# Mutating a helical minibinder against a bacterial nucleoside phosphorylase

The starting design was a 77-residue minibinder with three helices, two of which lay against a surface made mostly of β-strands on the target, pyrimidine/purine nucleoside phosphorylase from Aliivibrio fischeri.

Target sequence: MLTVNSYFEDKVKSIGFEQNSNAISVGVMLPGNYTFGTAAAEKMSVITGALTIKRSTDADWVTFSSGEDFSVEGNSSFEVKVEIETAYLCEYL

Starting binder: SLPARLAAEMEVLRQQMITVMQENPPATLEFRGVLQDISAAQVALAEDSSDFDAHLRRFEEIAETFAEMVRELRRRQ

Predicted complex (target, then binder):
């Protein structure tokens, strides 16, 4: 079963699925500023574009571009700045 | 204060959502949207608390959506 989520007035959309019992989503963010909350820990991979993020444990903003990834703790949040349309993969750990 | 009390209630709701998601693997994907809704509501209240009634109404809307989603999750179990 595919799970479709839309966030921030359709500026962010994702398709979630299970692969070998692992929860995964693939999505797109339009330019904007967002705050995302987490339940499970997440590994975020940038497919195309860039995400400039700040996690609760970060001292300053960090930018991740195509081919890079970052982790976010569960039961946490992170802020995201998006300057160009960006596609990503999220693995729920 | 009223805004401070609402902020505390929003945080309680957020933790309840996280608990459900962590205890029910199928909810990880399904509840992502409502978790995002409460996170955005917390930010909105923190940035400008002046229209309290609007913030309260948004909180109540999110809470009702979450409650419906929990009932459906339980029905499937």
């Amino acid at each position: 079963m595919l799970t479709v989520n839309s966030y921030f007035e359709d500026k962010v959309k994702s398709i979630g699925f299970e692969q070998n019992s692992n929860a995964i989503s693939v999505g797109v963010m339009l330019p904007g500023n967002y705050t995302f909350g987490t339940a499970a820990a997440e590994k975020m991979s940038v497919i195309t574009g860039a995400l400039t993020i700040k996690r609760s444990t970060d001292a300053d903003w960090v930018t991740f571009s195509s081919g890079e990834d970052f982790s976010v703790e569960g039961n946490s949040s992170f802020e995201v700045k998006v300057e160009i349309e960006t596609a990503y993969l999220c693995e729920y750990l | 204060s009223l805004p401070a009390r609402l902020a505390a209630e929003m945080e309680v709701l957020r933790q309840q959502m996280i608990t459900v998601m962590q205890e029910n693997p199928p909810a990880t994907l399904e509840f992502r949207g409502v978790l995002q809704d409460i996170s955005a509501a917390q930010v909105a209240l923190a940035e400008d608390s002046s229209d309290f009634d609007a913030h309260l109404r948004r909180f109540e809307e999110i809470a009702e959506t979450f409650a419906e989603m929990v009932r459906e999750l339980r029905r499937r179990q």

Binder helix 2 supplied most of the interface. Its Leu29 nestled among several target side chains, Arg32 formed a salt bridge with target Glu42, and Gln36 hydrogen-bonded to a strand's backbone. From helix 1, Gln15, Ile18, Met21 and Gln22 covered the area around target Ala39 and Asn75.

All structures and effects here were computed by a structure prediction model, so real binding may differ. Each variant was built on and compared with the best design so far, called the reference.

## Variant 1: G33P

G33P had no appreciable effect on predicted binding. Binder Gly33, in helix 2, only grazed target Asn5 and Tyr7, whereas proline rested against both, and binder Arg14 gained a hydrogen bond to target Asn75. The added contacts brought no clear advantage, so glycine stayed.

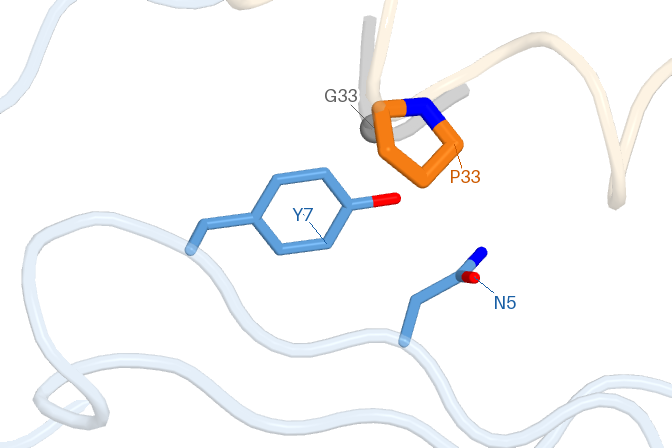
G33P beside target Asn5 and Tyr7, with the old residue in gray, the new one in orange and target residues in blue. Throughout, dashed lines are the polar contacts of just the one model drawn; the discussion ignores those that don't recur across predictions.

## Variant 2: Q36Y

The model suggested that Q36Y left affinity far lower than before. Binder Gln36 had lain against target Tyr7, Phe8 and Phe36 while hydrogen-bonding to the backbone of Thr35 and Gly37. The variant could not be placed reliably and was dropped. A bulky ring probably cannot reproduce the amide's bonding geometry.

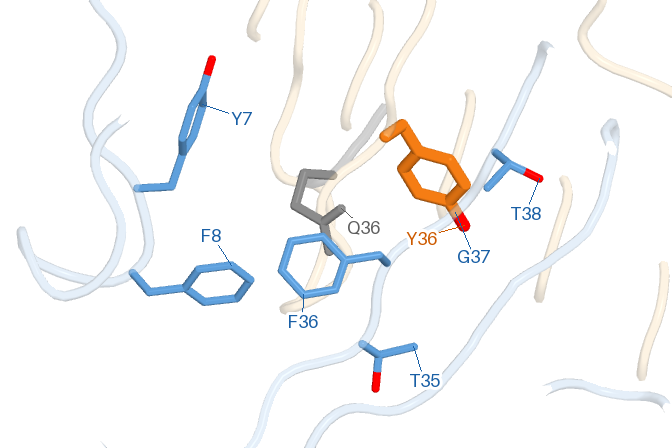
Q36Y with target Tyr7, Phe8 and Thr35 through Thr38.

## Variant 3: I18E

For I18E, the model expected binding to fall. Binder Ile18 had sat against target Ala39 and Asn75, and no dependable pose emerged with glutamate. Partly burying a charge there may cost too much in lost hydration. Isoleucine remained.

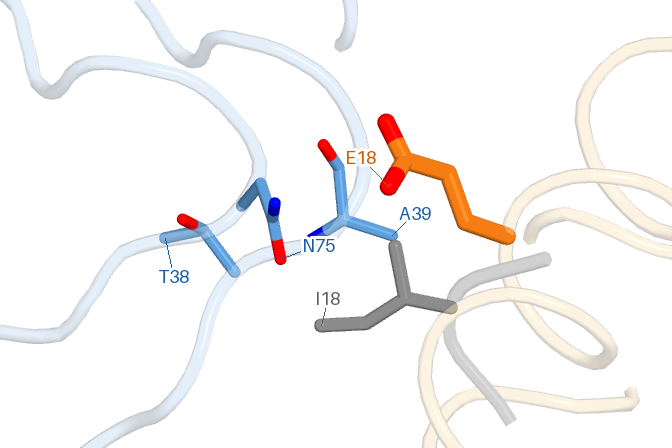
I18E near target Thr38, Ala39 and Asn75.

## Variant 4: G33P and R71A

G33P with R71A made essentially no difference to computed binding. Proline again settled against target Asn5 and Tyr7, while binder position 71, in helix 3, had no consistent target contact as either residue. Neither mutation was kept.

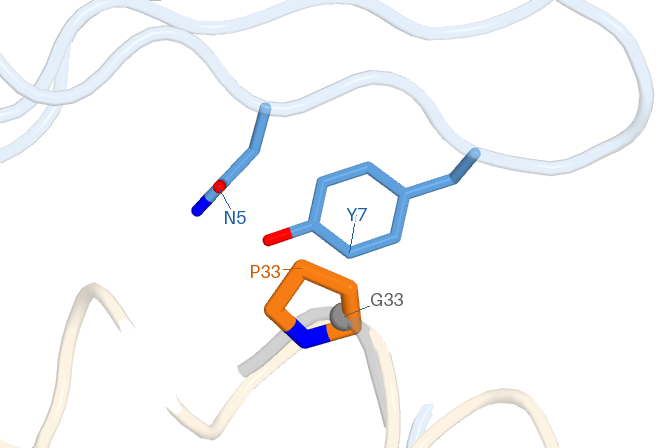
G33P next to target Asn5 and Tyr7.

## Variant 5: M21N and Q36M

M21N and Q36M together lowered the modelled affinity, and were discarded. Binder Met21 had touched target Ala39, and asparagine is shorter and more polar. Methionine at binder position 36 keeps roughly glutamine's reach but lacks its amide. Either change could be responsible, and the variant's placement was uncertain.

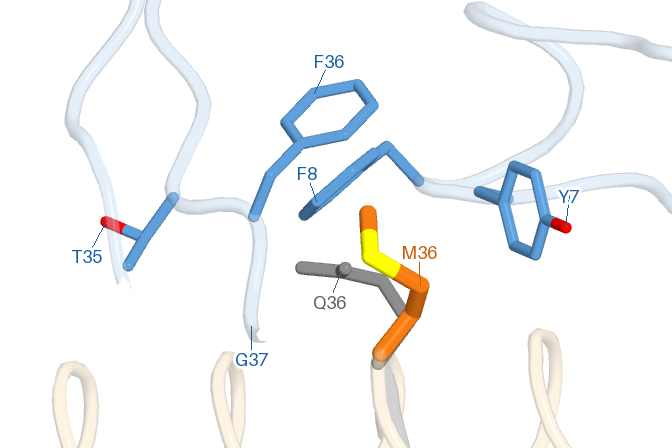
Q36M among target Tyr7, Phe8, Thr35, Phe36 and Gly37.

## Variant 6: R32F and V43N

With R32F and V43N, binding was expected to hold. Binder Phe32 kept arginine's packing against target Tyr7 and Tyr92, but lost the salt bridge to Glu42 and the hydrogen bonds to Tyr92 and the Gly37 backbone. Binder position 43 only brushed target Thr35 either way. Arginine's polar contacts therefore seemed dispensable, though the reference did not change.

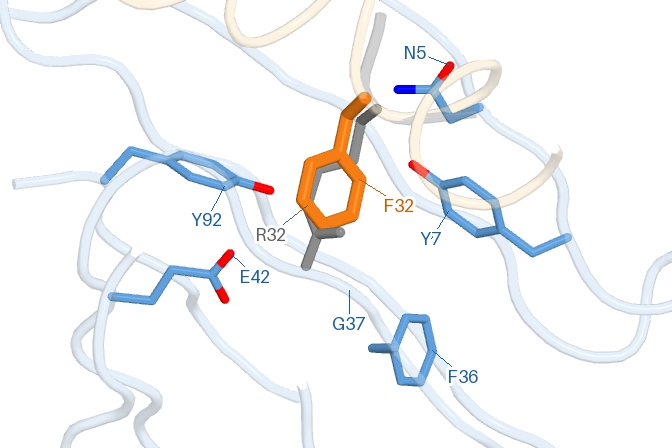
R32F with target Tyr7, Gly37, Glu42 and Tyr92.

## Variant 7: R14K and L29K

R14K plus L29K weakened predicted binding, leaving no trustworthy pose. Binder Arg14 had been marginal, near target Asn75 and Ser76, but binder Leu29 had been surrounded by target Thr3, Gly16, Phe17, Ala23 and Tyr92. A charge in that largely nonpolar patch is the likelier cause, although the pair cannot establish it. Both were dropped.

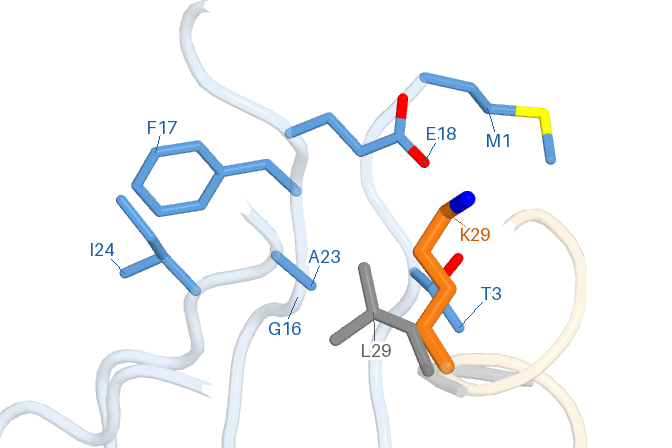
L29K near target Thr3, Gly16, Phe17 and Ala23.

## Variant 8: I18K

According to the model, I18K left affinity much lower, and it was rejected. Isoleucine's packing against target Ala39 and Asn75 gave way to an unresolved binding mode. Since both charges had now fared poorly, this spot probably prefers a nonpolar side chain.

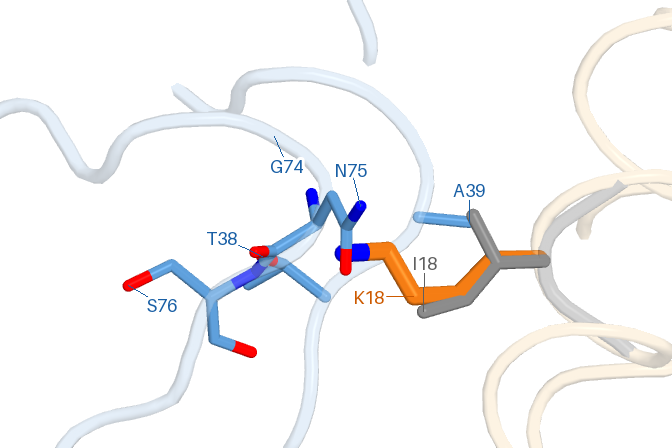
I18K laid onto the reference's pose, with target Thr38, Ala39 and Gly74 through Ser76.

## Variant 9: L29A

For L29A, the model expected binding to drop, and it found no convincing placement. Alanine adds no charge and could still make the backbone hydrogen bond to target Asn5, so the loss suggests that leucine's bulk against target Phe17, Tyr92 and their neighbors mattered. Leucine stayed.

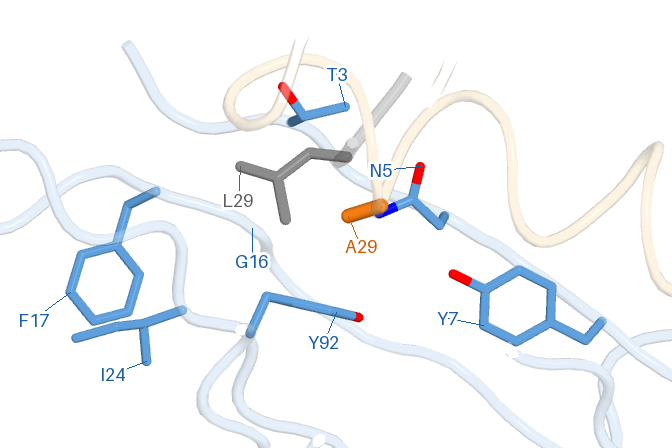
L29A with target Thr3, Asn5, Phe17 and Tyr92.

## Variant 10: R5E and G33P

R5E with G33P had no notable effect on predicted binding. Binder position 5, in helix 1, stayed clear of the interface with either charge. Proline's packing against target Asn5 and Tyr7 reappeared, as did the bond from binder Arg14 to target Asn75. The reference stood.

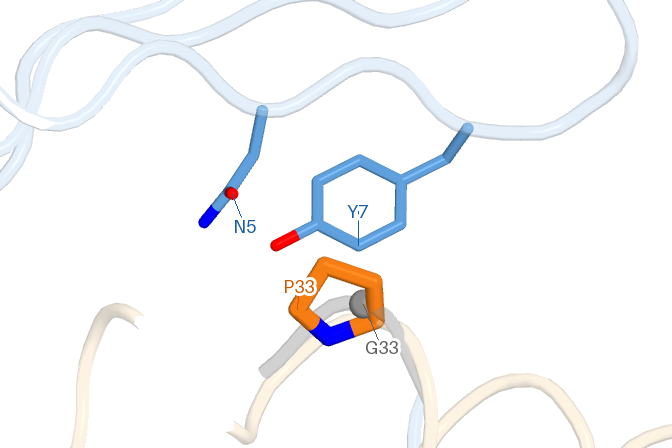
G33P alongside target Asn5 and Tyr7.

## Variant 11: Q36L

The model suggested that Q36L reduced affinity, and the pose was unreliable. Leucine might suit the nearby aromatic rings, but its side chain cannot hydrogen-bond to the backbone of target Thr35 or Gly37. Glutamine, which was retained, apparently offered more than packing.

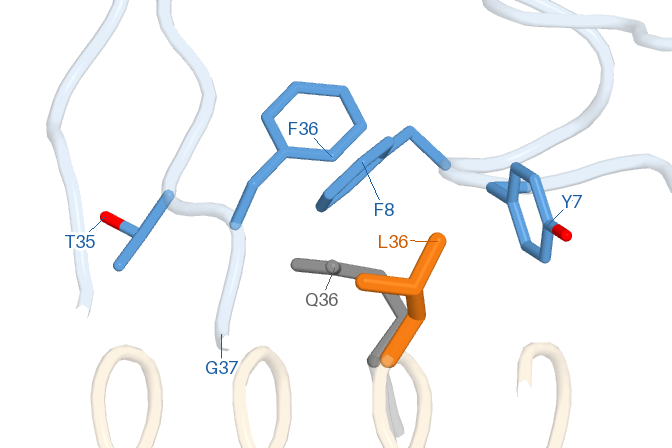
Q36L beside target Tyr7, Phe8 and Thr35 through Gly37.

## Variant 12: E30H

With E30H, binding was expected to fall, so the mutation was left behind. Binder Glu30, in helix 2, had only skimmed target Thr3, and the histidine variant could not be positioned with confidence. The contacts do not explain this loss.

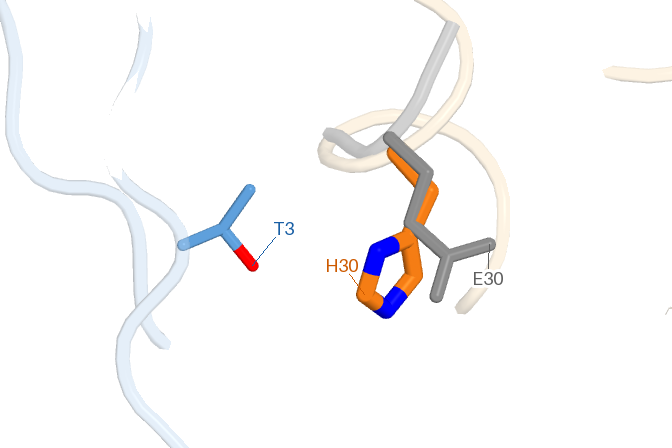
E30H near target Thr3.

## Variant 13: R32D

R32D improved predicted binding and entered the reference. Binder Asp32 traded arginine's whole network, salt bridge included, for a hydrogen bond to target Tyr7, and sat close to the likewise negative target Glu42. The new bond may help, and a short side chain loses less flexibility on binding, but the contacts do not fully explain the gain.

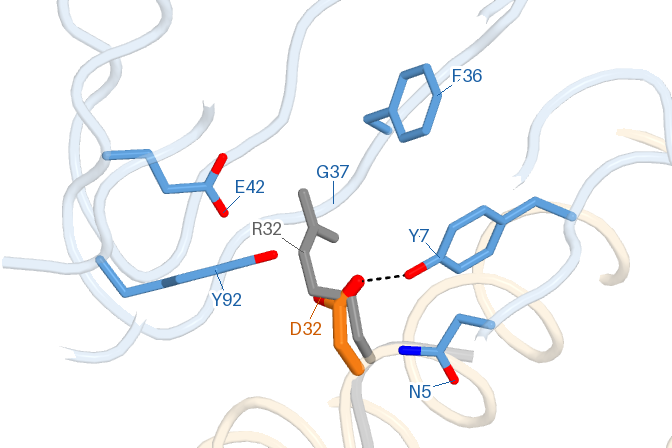
R32D with target Tyr7, Gly37, Glu42 and Tyr92.

## Variant 14: Q15N and Q36Y

Q15N with Q36Y left modelled affinity far below the new reference's, with no settled pose. Binder Gln15 had hydrogen-bonded to target Asn75, and binder Gln36 to the backbone of target Gly37. Q36Y alone had already caused a large loss, so Q15N need not have contributed. Neither went forward.

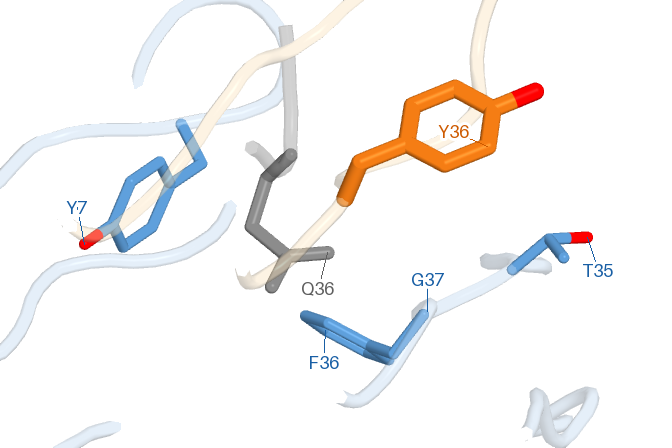
Q36Y near target Tyr7, Thr35, Phe36 and Gly37.

## Variant 15: I18V

For I18V, the model expected binding to rise sharply, and this became the reference. Binder Val18 met target Ala39 and Asn75 just as isoleucine had, while binder Arg14 gained a hydrogen bond to Asn75. Valine is still nonpolar and branched but one carbon smaller, which may let helix 1 sit more comfortably. The Arg14 bond had appeared earlier without benefit, so it is unlikely to be the whole explanation.

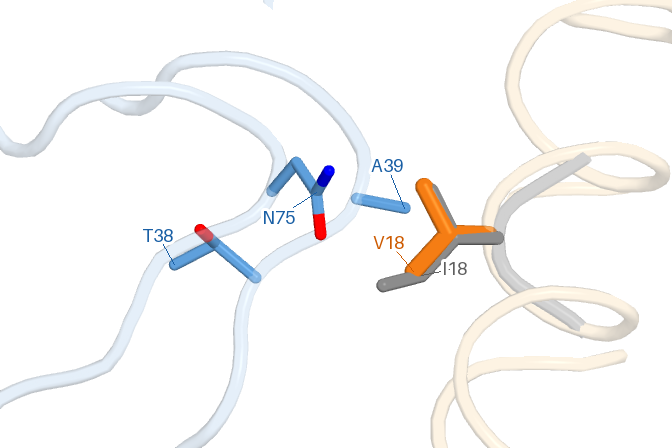
I18V beside target Thr38, Ala39 and Asn75.

## Variant 16: P26S and G33P

P26S with G33P strengthened predicted binding, and both were kept. Binder position 26, in a loop, made only glancing contact with target Glu18 before and after. Binder Pro33 leaned on target Asn5 and Tyr7, and binder Gln22 added packing against target Ala39. G33P had been neutral in the starting design, so the gain could reflect Ser26, the pairing or the changed background.

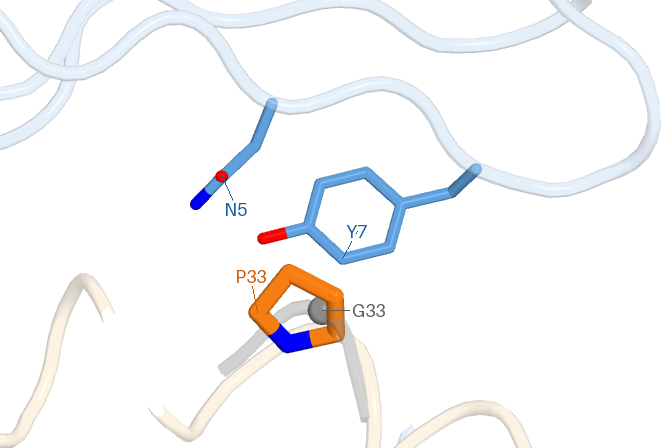
G33P with target Asn5 and Tyr7.

## Variant 17: M17I and S39V

The model suggested that M17I and S39V raised affinity, and both joined the reference. Binder position 17 had no lasting target contact in either form. Binder Ser39 had hardly reached target Gly37, whereas valine rested on target Thr35, and binder Leu35 picked up contact with Gly37. Better nonpolar packing along helix 2 is plausible, but neither mutation was tested alone.

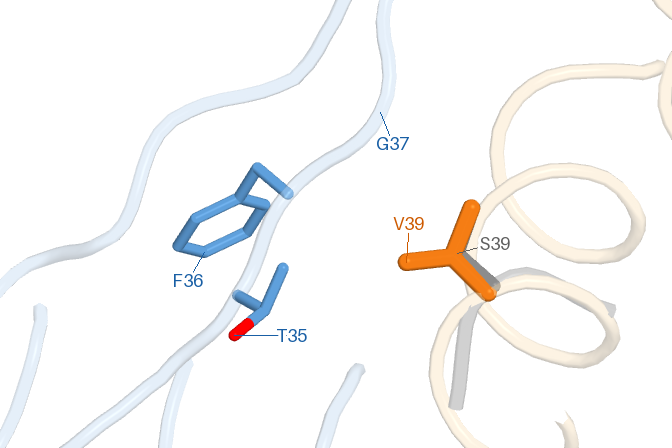
S39V next to target Thr35, Phe36 and Gly37.

## Variant 18: Q22Y and P33L

For Q22Y with P33L, binding was expected to decline, and the pair was dropped. Binder Tyr22 preserved glutamine's packing and hydrogen bond to the backbone of target Ala39. Binder Leu33 still touched target Tyr7 but lost Asn5. That lost contact may matter, though tyrosine's bulk could also be responsible.

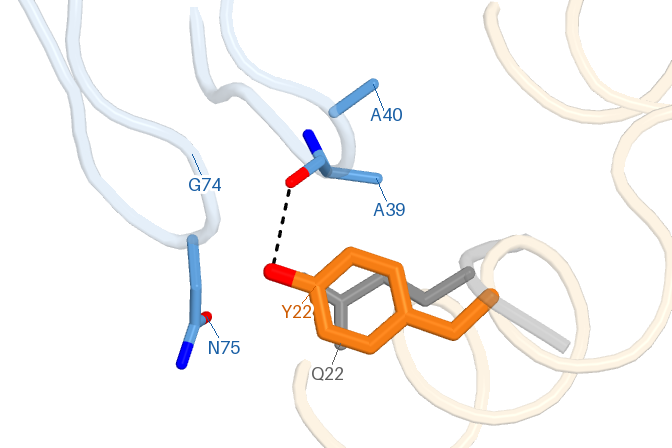
Q22Y near target Ala39, Ala40, Gly74 and Asn75.

## Variant 19: E9R and T65K

E9R with T65K had no real effect on computed binding. Neither binder position, in helices 1 and 3 respectively, engaged the target steadily before or after. Binder Thr28 gained contact with target Ala23, but the reference stayed as it was.

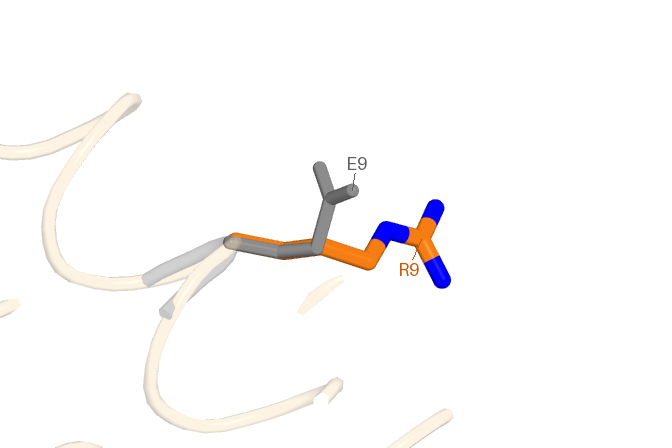
E9R, with no target residue close enough to be drawn.

## The best design and what this target wants

Variant 17 was the best overall, carrying M17I, I18V, P26S, R32D, G33P and S39V. It was predicted to bind far better than the start, with a confidently modelled interface.

Final binder: SLPARLAAEMEVLRQQIVTVMQENPSATLEFDPVLQDIVAAQVALAEDSSDFDAHLRRFEEIAETFAEMVRELRRRQ

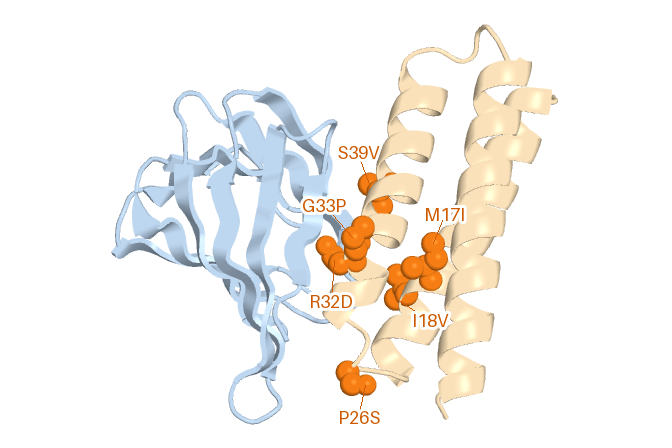
The final complex, with the target in pale blue, the binder in pale orange and side chains that differ from the start as orange spheres.

The predictions favor a binder anchored at three positions: a substantial nonpolar side chain, leucine, at 29 against target Phe17 and Tyr92; glutamine at 36 to hydrogen-bond to the target's Gly37 backbone; and a compact nonpolar residue at 18 against target Ala39 and Asn75, with valine the best tried. At binder position 32 they prefer aspartate, bonded to target Tyr7, over a salt-bridging arginine. Binder Pro33 and Val39 add packing, though their gains came only alongside other mutations.

They argue against charge at binder position 18, shrinking or probably charging Leu29, replacing Gln36 with a hydrophobic or aromatic residue, and histidine at 30. Charge changes away from the interface offered no predicted benefit.